A nanobody on the helical face of an LptE family protein

The difficulty with this site is that it is mostly helix surface, studded with acidic and basic side chains and broken only by small greasy patches. A binder has to answer the charges with suitable partners and still bury enough nonpolar surface to hold on. The target is an LptE family protein from Sphingobacteriaceae; LptE proteins are best known for helping deliver lipopolysaccharide to the bacterial outer membrane. The binder is a nanobody, a single antibody domain that makes most of its contacts through three loops, CDR1 to CDR3. Everything below, structures and outcomes alike, was computed from modeled complexes and not measured, so whether any of these designs really binds is unknown.

Target, LptE family protein: MKKIVYLIAFTLFAHSLSGCYSFTGTSIPLSVKTYSVQFFENRAPLVDPTLSQKFTESLKDRISRQSPLALTKGFGDVNFEGTITGYRVEPVAFSSTGETGSAEQNRLTITVQVKCTNTKDEKQSFEQSFSQFENFSKTQNLSGVFQIELNQLIIDKLTTDIYNRAFSNW
Starting nanobody: EVQLVESGGGLVQTGGSLRLSCTASGSISSFVTIGWYRQVPGTQYELVAGIIHLQPPGYEDSVKGRFTISRDNAKNTLYLQMNSLKPEDTGMYYCAGYRFGSDSRSWGQGTQVTVSS

In silico complex, binder last:
Amino acid sequence: MKKIVYLIAFTLFAHSLSGCYSFTGTSIPLSVKTYSVQFFENRAPLVDPTLSQKFTESLKDRISRQSPLALTKGFGDVNFEGTITGYRVEPVAFSSTGETGSAEQNRLTITVQVKCTNTKDEKQSFEQSFSQFENFSKTQNLSGVFQIELNQLIIDKLTTDIYNRAFSNW
Amino acid sequence: EVQLVESGGGLVQTGGSLRLSCTASGSISSFVTIGWYRQVPGTQYELVAGIIHLQPPGYEDSVKGRFTISRDNAKNTLYLQMNSLKPEDTGMYYCAGYRFGSDSRSWGQGTQVTVSS
């Protein structure tokens, strides 16, 4: 009984150590050569109709910049699909720049549901929700170039999280 | 970390032009967003113009048609061409950007733009 518990604990510990310690592309097995990103449909209410295109292209760009994988139109060795499920603004009670602790900030949050299918190692496949945010001053209108910048900053954080989840645990 | 250094500010009369430059110590193409912010003392920073990844350049409404943002990747330099300047364009102009994979925005020291009537 004690030997079985130690074996289970050792295997769980060893499994956690098999993860990647870097976000470089060197952790991706050579057998994984292609990737695909399906269009991420926007299912969040009251959203910019271009958000789907911007997120989808940003995910492709991240994978292309950080890995040797080649984009394919079909279903690659690693396939990404999903939906944008949330886009919301809510008040927060602190300043991100060290000003007052009063409710002088808003928070924009973007949430995506991602299904990643790894045809070369099914244990690396996942289906998971990702959420990221940016705080901004209540005196700033969330519109125009500011909104576009804020969306892209959040998208960059989301695509980083998705990339790391998909490729940093090999 | 990447350092940003602004130049090209100064005093100009209404209707005049200035070109601001921002030189990066690293690759300017590694920024998710990079742009120009301005501040009049006692007010909030305002994003004036930005180059945003996979987007056309963006402009604040009050400067559209008068200001043009551009970059030269070979020189790691961001530019702001400011035409038809008005007194309300007066302020401290900062180059700032957010790099891929960074948790924080990089800021320059600022360059003063003063538009006299």

Residues are numbered straight along each chain as shown, not by an antibody scheme. On the target, the helices supply the acids E57, D61, E149 and D156, the bases K54, R65 and K157, and nonpolar patches around I148 and L153, with V145 at the edge. In the starting model, the binder's R105 (CDR3) formed a salt bridge with E149, T33 (CDR1) and Y37 (framework) hydrogen-bonded to the same acid, and I52 (CDR2) lay across I148, E149 and Q152. H53 hydrogen-bonded to D61, while Y98 and F100 in CDR3 touched L153 and R65. This starting design was the first reference, the design against which each variant was compared.

The first variant was Y59N, near the end of CDR2. Given this swap, the binder was predicted to bind the target much worse, and the reference stayed as it was. Y59 had only grazed the target's V145, and the model found no dependable position for N59. So little direct contact was at stake that the large aromatic ring probably mattered more for supporting its own loop.

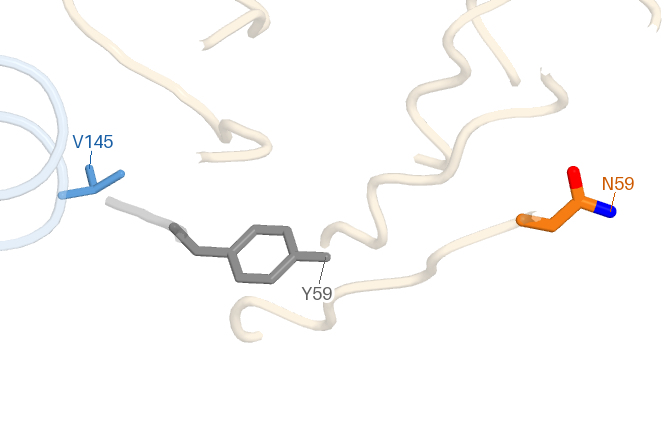
Close-up of Y59N beside the target's V145, with the variant laid onto the earlier pose; the old side chain is gray, the new one orange and the target blue. Here and below, any dashes link polar atoms that lie close in one sampled model; the text follows the consensus of the predictions, so the two can differ.

Next came T33S in CDR1. Engineered into the reference, it was predicted to tighten binding, and it became the new reference. T33 had hydrogen-bonded to the target's E149 and rested against both E149 and L153. S33 kept the hydrogen bond and the contact with E149 but gave up L153. The contacts show what was preserved, not why the prediction improved.

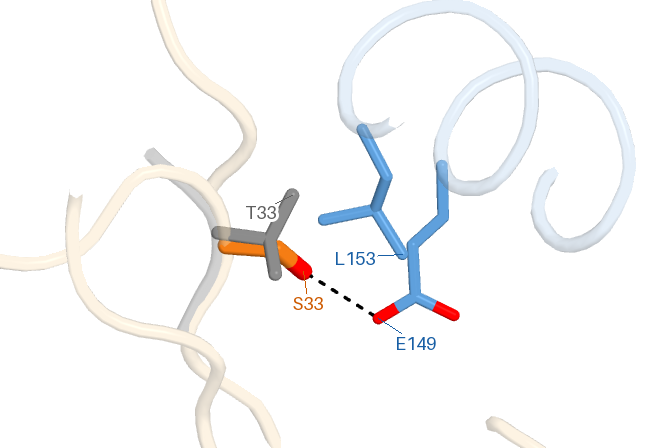
Close-up of T33S with the target's E149 and L153.

S29I, also in CDR1, followed. With the reference as the baseline, it was expected to leave affinity for the target about the same, so it was not carried forward. S29 had made only slight contact with the target's R65, and I29 made no lasting contact at all. With so little interface involved, a near-neutral result is unsurprising.

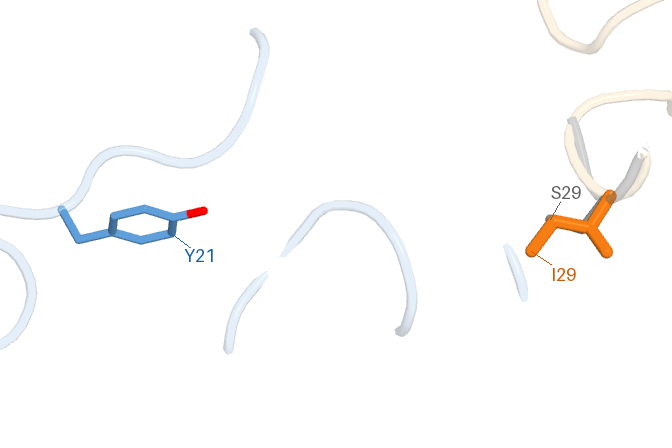
Close-up of S29I with the target's Y21.

The next variant, R105L, replaced a charged CDR3 side chain with a greasy one. When it was modeled, the complex with the target was predicted to be strongly destabilized, and the reference was kept. R105 had formed a salt bridge with the target's E149, and L105 could not be placed with confidence. Leucine has no charge to offer that acid, which is the likely reason for the drop.

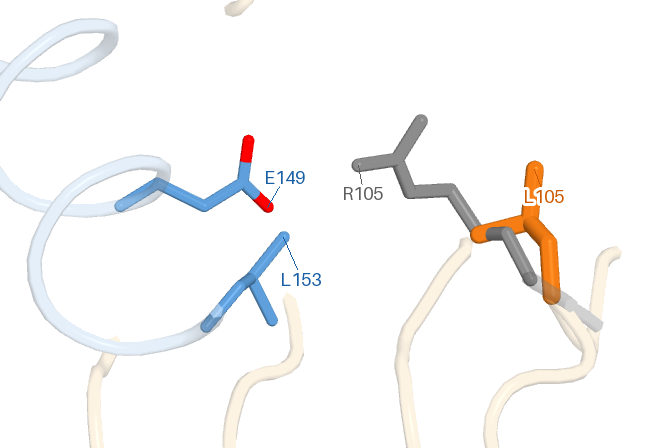
Close-up of R105L with the target's E149 and L153, with the variant laid onto the earlier pose.

I52V trimmed a single methylene from the middle of CDR2. Scoring against the target placed it far below the reference in predicted binding, so I52 stayed. Yet V52 still touched I148, E149 and Q152, just as I52 had, and the neighboring H53 even picked up a packing contact with the target's D61. The listed contacts do not account for the fall.

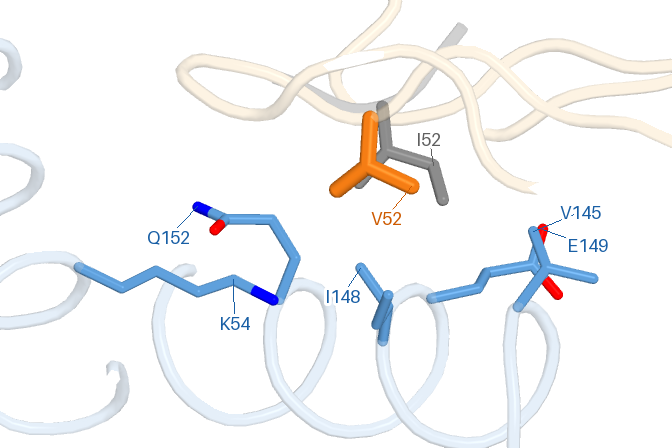
Close-up of I52V with the target's K54, V145, I148, E149 and Q152.

Q55L in CDR2 was then paired with G101D in CDR3. Given both swaps, the binder was predicted to bind the target much worse, and neither was kept. Q55 had packed against the target's K54 and I148 and hydrogen-bonded to Q152, whereas G101 had only brushed D156. Neither new side chain settled into a reliable position. Leucine cannot replace the hydrogen bond, and an aspartate near D156 invites repulsion, but the pair does not show which mattered more.

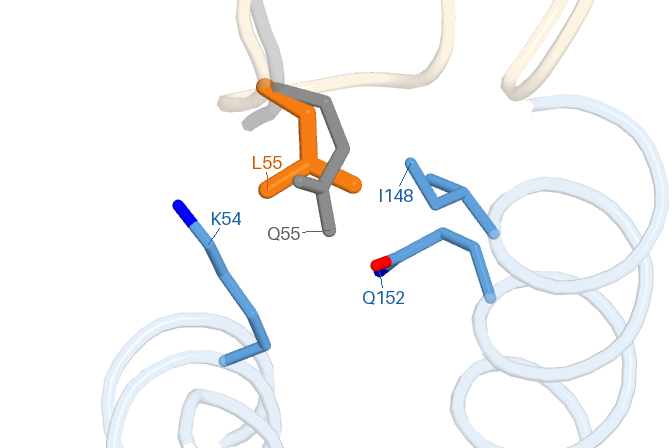
Close-up of Q55L with the target's K54, I148 and Q152, with the variant laid onto the earlier pose.

Another pair, I52Q with L54W, changed two nonpolar CDR2 residues. Engineered into the reference, they were predicted to loosen binding severely, and the reference was unchanged. I52 had covered I148, E149 and Q152, while L54 had packed on the target's E57 and S58 and hydrogen-bonded to K54 through its backbone. Neither replacement had a trustworthy pose. A polar side chain at 52 and a bulky ring at 54 both suit those spots poorly on paper, though their effects cannot be separated.

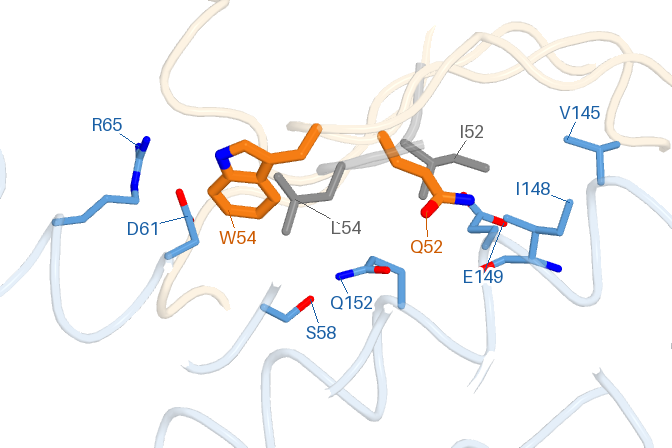
Close-up of I52Q and L54W with target residues including S58, D61, I148, E149 and Q152, with the variant laid onto the earlier pose.

L54A was next combined with F100R in CDR3. With the reference as the baseline, the pair was expected to lower affinity for the target sharply, and it was dropped. L54 had its contacts with E57 and S58 and its backbone hydrogen bond to K54; F100 had packed on the target's D156. The model was unsure of both new residues. Both swaps removed nonpolar bulk, a plausible shared cause.

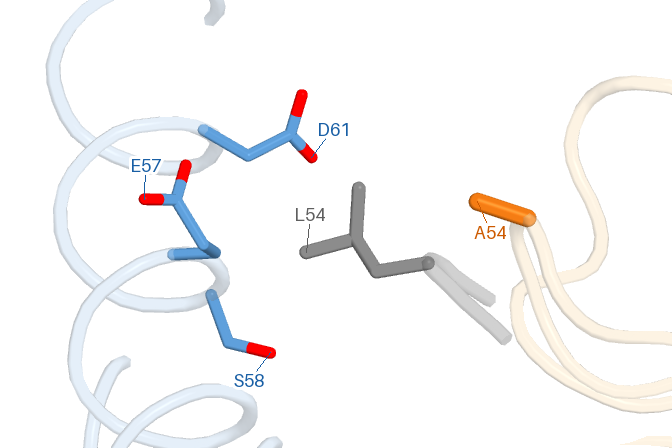
Close-up of L54A with the target's E57, S58 and D61.

A broader variant carried V32N in CDR1 with L54Y, Q55W and G58M in CDR2. When it was modeled, the predicted complex was badly destabilized, and the reference held. V32 had packed on the target's L153 and D156, L54 and Q55 had held the contacts already described, and G58 had merely skimmed V145. None of the four new side chains was placed convincingly. Three of them were much larger than what they replaced, so crowding is likely, but no single swap can be blamed.

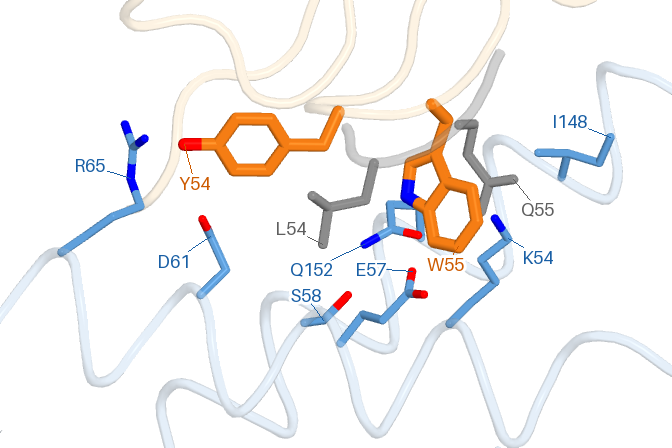
Close-up of L54Y and Q55W with target residues including K54, E57, S58, I148 and Q152, with the variant laid onto the earlier pose.

I52K and H53L in CDR2 were then joined by Y98F and R105N in CDR3. Scoring against the target placed this variant far below the reference in predicted binding, and it was discarded. The swaps put at risk I52's nonpolar packing, H53's hydrogen bond to D61, Y98's contact with L153 and R105's salt bridge with E149, and no replacement found a dependable pose. Losing the arginine's charge probably contributed, since R105L alone had also fared badly.

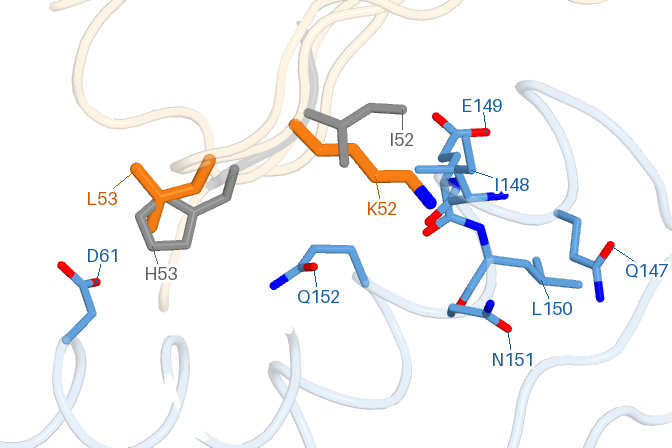
Close-up of I52K and H53L with target residues including D61, I148, E149 and Q152, with the variant laid onto the earlier pose.

The following variant paired H53F in CDR2 with Y98R in CDR3. Given both, the binder was predicted to bind the target better, and the pair became the new reference. H53 had offered one hydrogen bond to D61; F53 spread across the target's E57, S58, D61 and Q152. R98 kept the contact with L153 and added salt bridges to E149 and D156. Y37 lost its hydrogen bond to E149, a cost evidently outweighed. A positive charge between two acids makes sense, though the gain belongs to the pair.

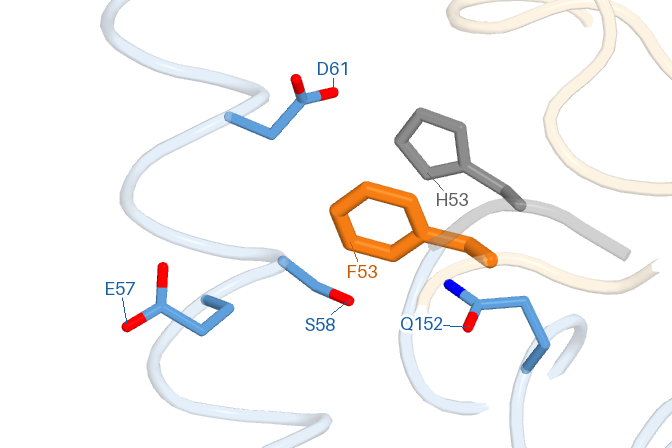
Close-up of H53F with the target's E57, S58, D61 and Q152.

F100Y added just one hydroxyl to a CDR3 ring. Engineered into the reference, it was predicted to loosen binding greatly, so F100 remained. That phenylalanine had been packed against the target's D61 and R65, and Y100 had no confident placement. The added polar group may be poorly accommodated there, but the contacts alone cannot confirm it.

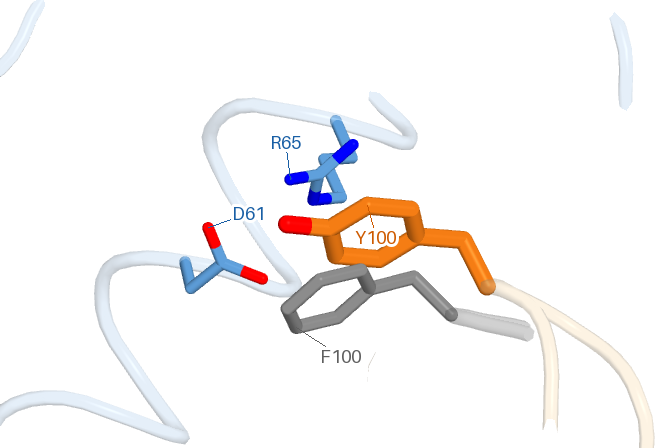
Close-up of F100Y with the target's D61 and R65, with the variant laid onto the earlier pose.

Q55L returned, this time with R98K. With the reference as the baseline, the two were expected to lower affinity for the target by a wide margin, and neither was adopted. Q55 now hydrogen-bonded to the target's T50 and packed on I148, while R98 bridged E149 and D156. Neither L55 nor K98 was modeled with confidence. Lysine keeps the positive charge but not arginine's broad, flat head group, which may matter between two acids; L55 could equally be at fault.

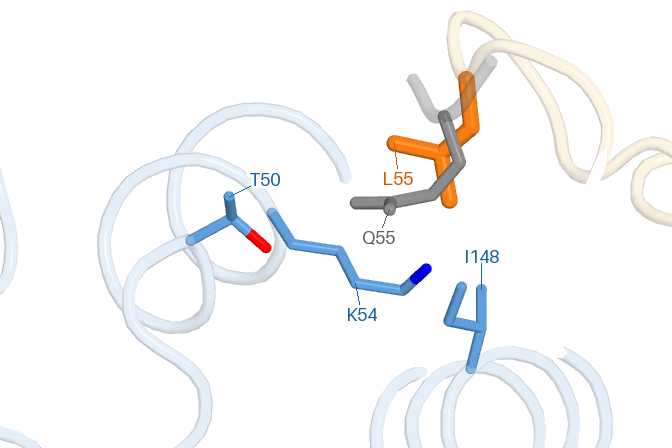
Close-up of Q55L with the target's T50, K54 and I148, with the variant laid onto the earlier pose.

The next variant combined G50A, I52V and Q55D in CDR2 with D103E in CDR3. When it was modeled, the complex with the target was predicted to be stabilized, and all four swaps were carried forward. A50, like G50, scarcely met V145. V52 kept I148 and Q152 but let go of E149. D55 exchanged the hydrogen bond to T50 for a salt bridge with K54, and E103 reached the target's K157, which D103 had not. New acids facing lysines are the likeliest help, though the four were never separated.

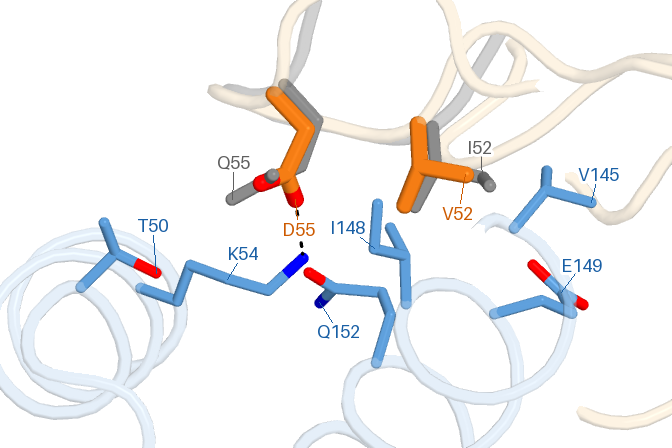
Close-up of I52V and Q55D with target residues including T50, K54, I148, E149 and Q152.

S33R, F53L, D55Q and E103Q were then tried together. Scoring against the target placed the variant far below the reference in predicted binding, and the reference stood. At stake were S33's hydrogen bond to E149, F53's packing on E57, S58 and Q152, D55's salt bridge with K54 and E103's contact with K157. No new side chain had a reliable pose. Two acids facing lysines were neutralized and an aromatic ring was lost, any of which could have hurt.

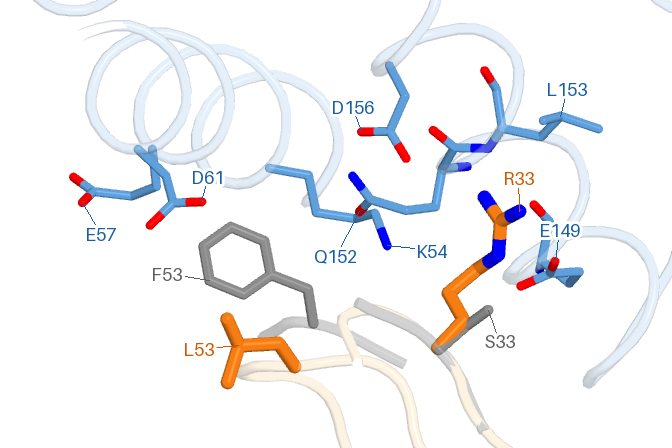
Close-up of S33R and F53L with target residues including K54, E57, E149, Q152 and D156, with the variant laid onto the earlier pose.

Another group joined V32M in CDR1 to V52I, L54N and D55L in CDR2. Given these, the binder was predicted to bind the target worse, a plain drop but not a collapse, and nothing was kept. M32 and I52 actually touched more of the target than their predecessors. Against that, N54 lost L54's contacts with Q53, K54 and E57, L55 lost the salt bridge with K54, and R98 shifted from E149 and D156 to the target's E134. The lost charge pairing probably outweighed the extra packing.

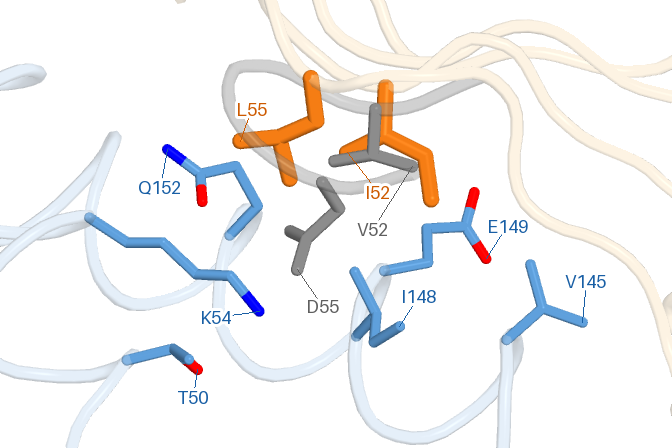
Close-up of V52I and D55L with target residues including T50, K54, I148, E149 and Q152.

D55S tested the CDR2 acid by itself. Engineered into the reference, it was predicted to preserve binding at about the same level, so D55 was retained. D55 had formed a salt bridge with the target's K54 and packed on I148; S55 offered K54 a hydrogen bond instead. A small polar side chain that can still pair with the lysine seems to be enough here.

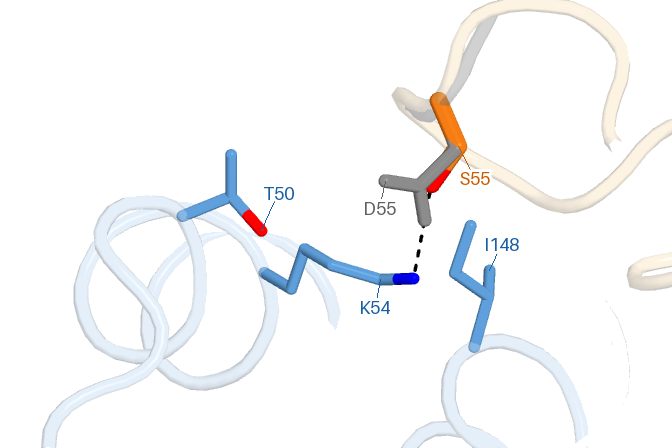
Close-up of D55S with the target's T50, K54 and I148.

The last variant united S33M, D55F and Y59I with F100E in CDR3. With the reference as the baseline, it was expected to lower affinity for the target drastically, and it was rejected. It put at risk S33's hydrogen bond to E149, D55's salt bridge with K54 and F100's packing on D61 and R65, while Y59 had only grazed G144 and V145. No replacement was placed with confidence. An added acid near D61 is an obvious liability, but the others may share the blame.

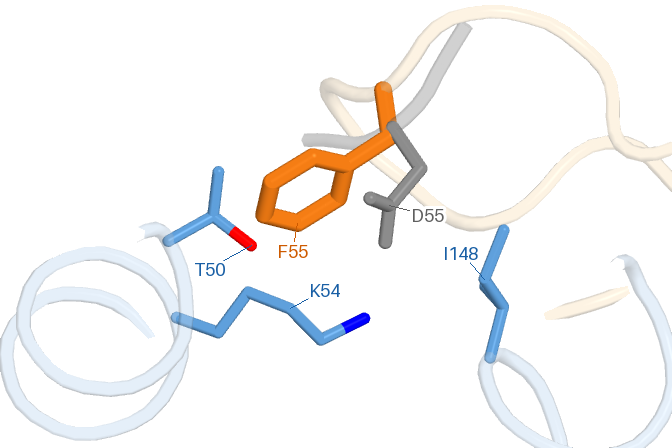
Close-up of D55F with the target's T50, K54 and I148, with the variant laid onto the earlier pose.

The best design overall was therefore the one that gained G50A, I52V, Q55D and D103E, on top of T33S, H53F and Y98R. It was predicted to bind far better than the starting nanobody, through an interface modeled with confidence.

Best design: EVQLVESGGGLVQTGGSLRLSCTASGSISSFVSIGWYRQVPGTQYELVAAIVFLDPPGYEDSVKGRFTISRDNAKNTLYLQMNSLKPEDTGMYYCAGRRFGSESRSWGQGTQVTVSS

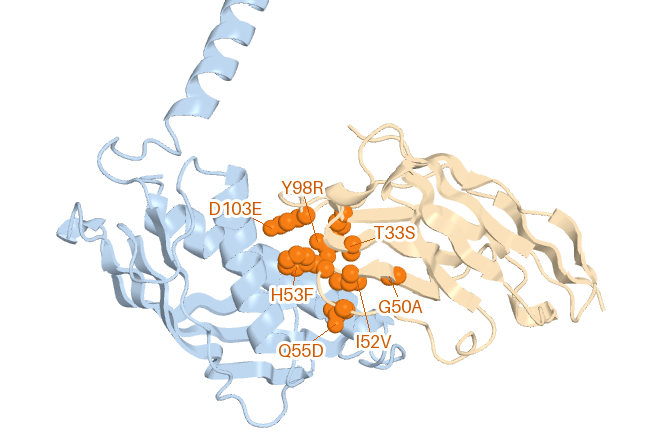
The whole complex, with the target in pale blue, the binder in pale orange and the side chains that differ from the start as orange spheres.

What the predictions favor is a binder that matches this target's charges around a modest nonpolar core. Arginine at 105 should face E149: leucine there failed by itself. Arginine at 98 appears useful between E149 and D156, although it arrived alongside F53, and lysine was tried only together with another swap. At 33, a small hydroxyl side chain serves E149, with serine preferred to threonine. Position 55 wants something small and polar that can pair with K54; aspartate and serine scored alike, while larger nonpolar residues appeared only in variants that lost ground.

For packing, phenylalanine at 100 is favored strongly enough that even tyrosine failed, and phenylalanine at 53 looks well suited to the surface around E57, S58 and Q152. Leucine at 54 is best left alone, since every variant that changed it fell, always in company. Position 52 calls for a compact aliphatic residue, but the choice depends on its surroundings: valine failed alone in an earlier design, then sat within a successful group. Y59 deserves protection despite its slight contact. Glutamate at 103, near K157, is promising but was never isolated. Above all, the predictions advise against removing the arginine charge that meets E149, putting new acids beside D61 or D156, and crowding CDR2 with bulky side chains.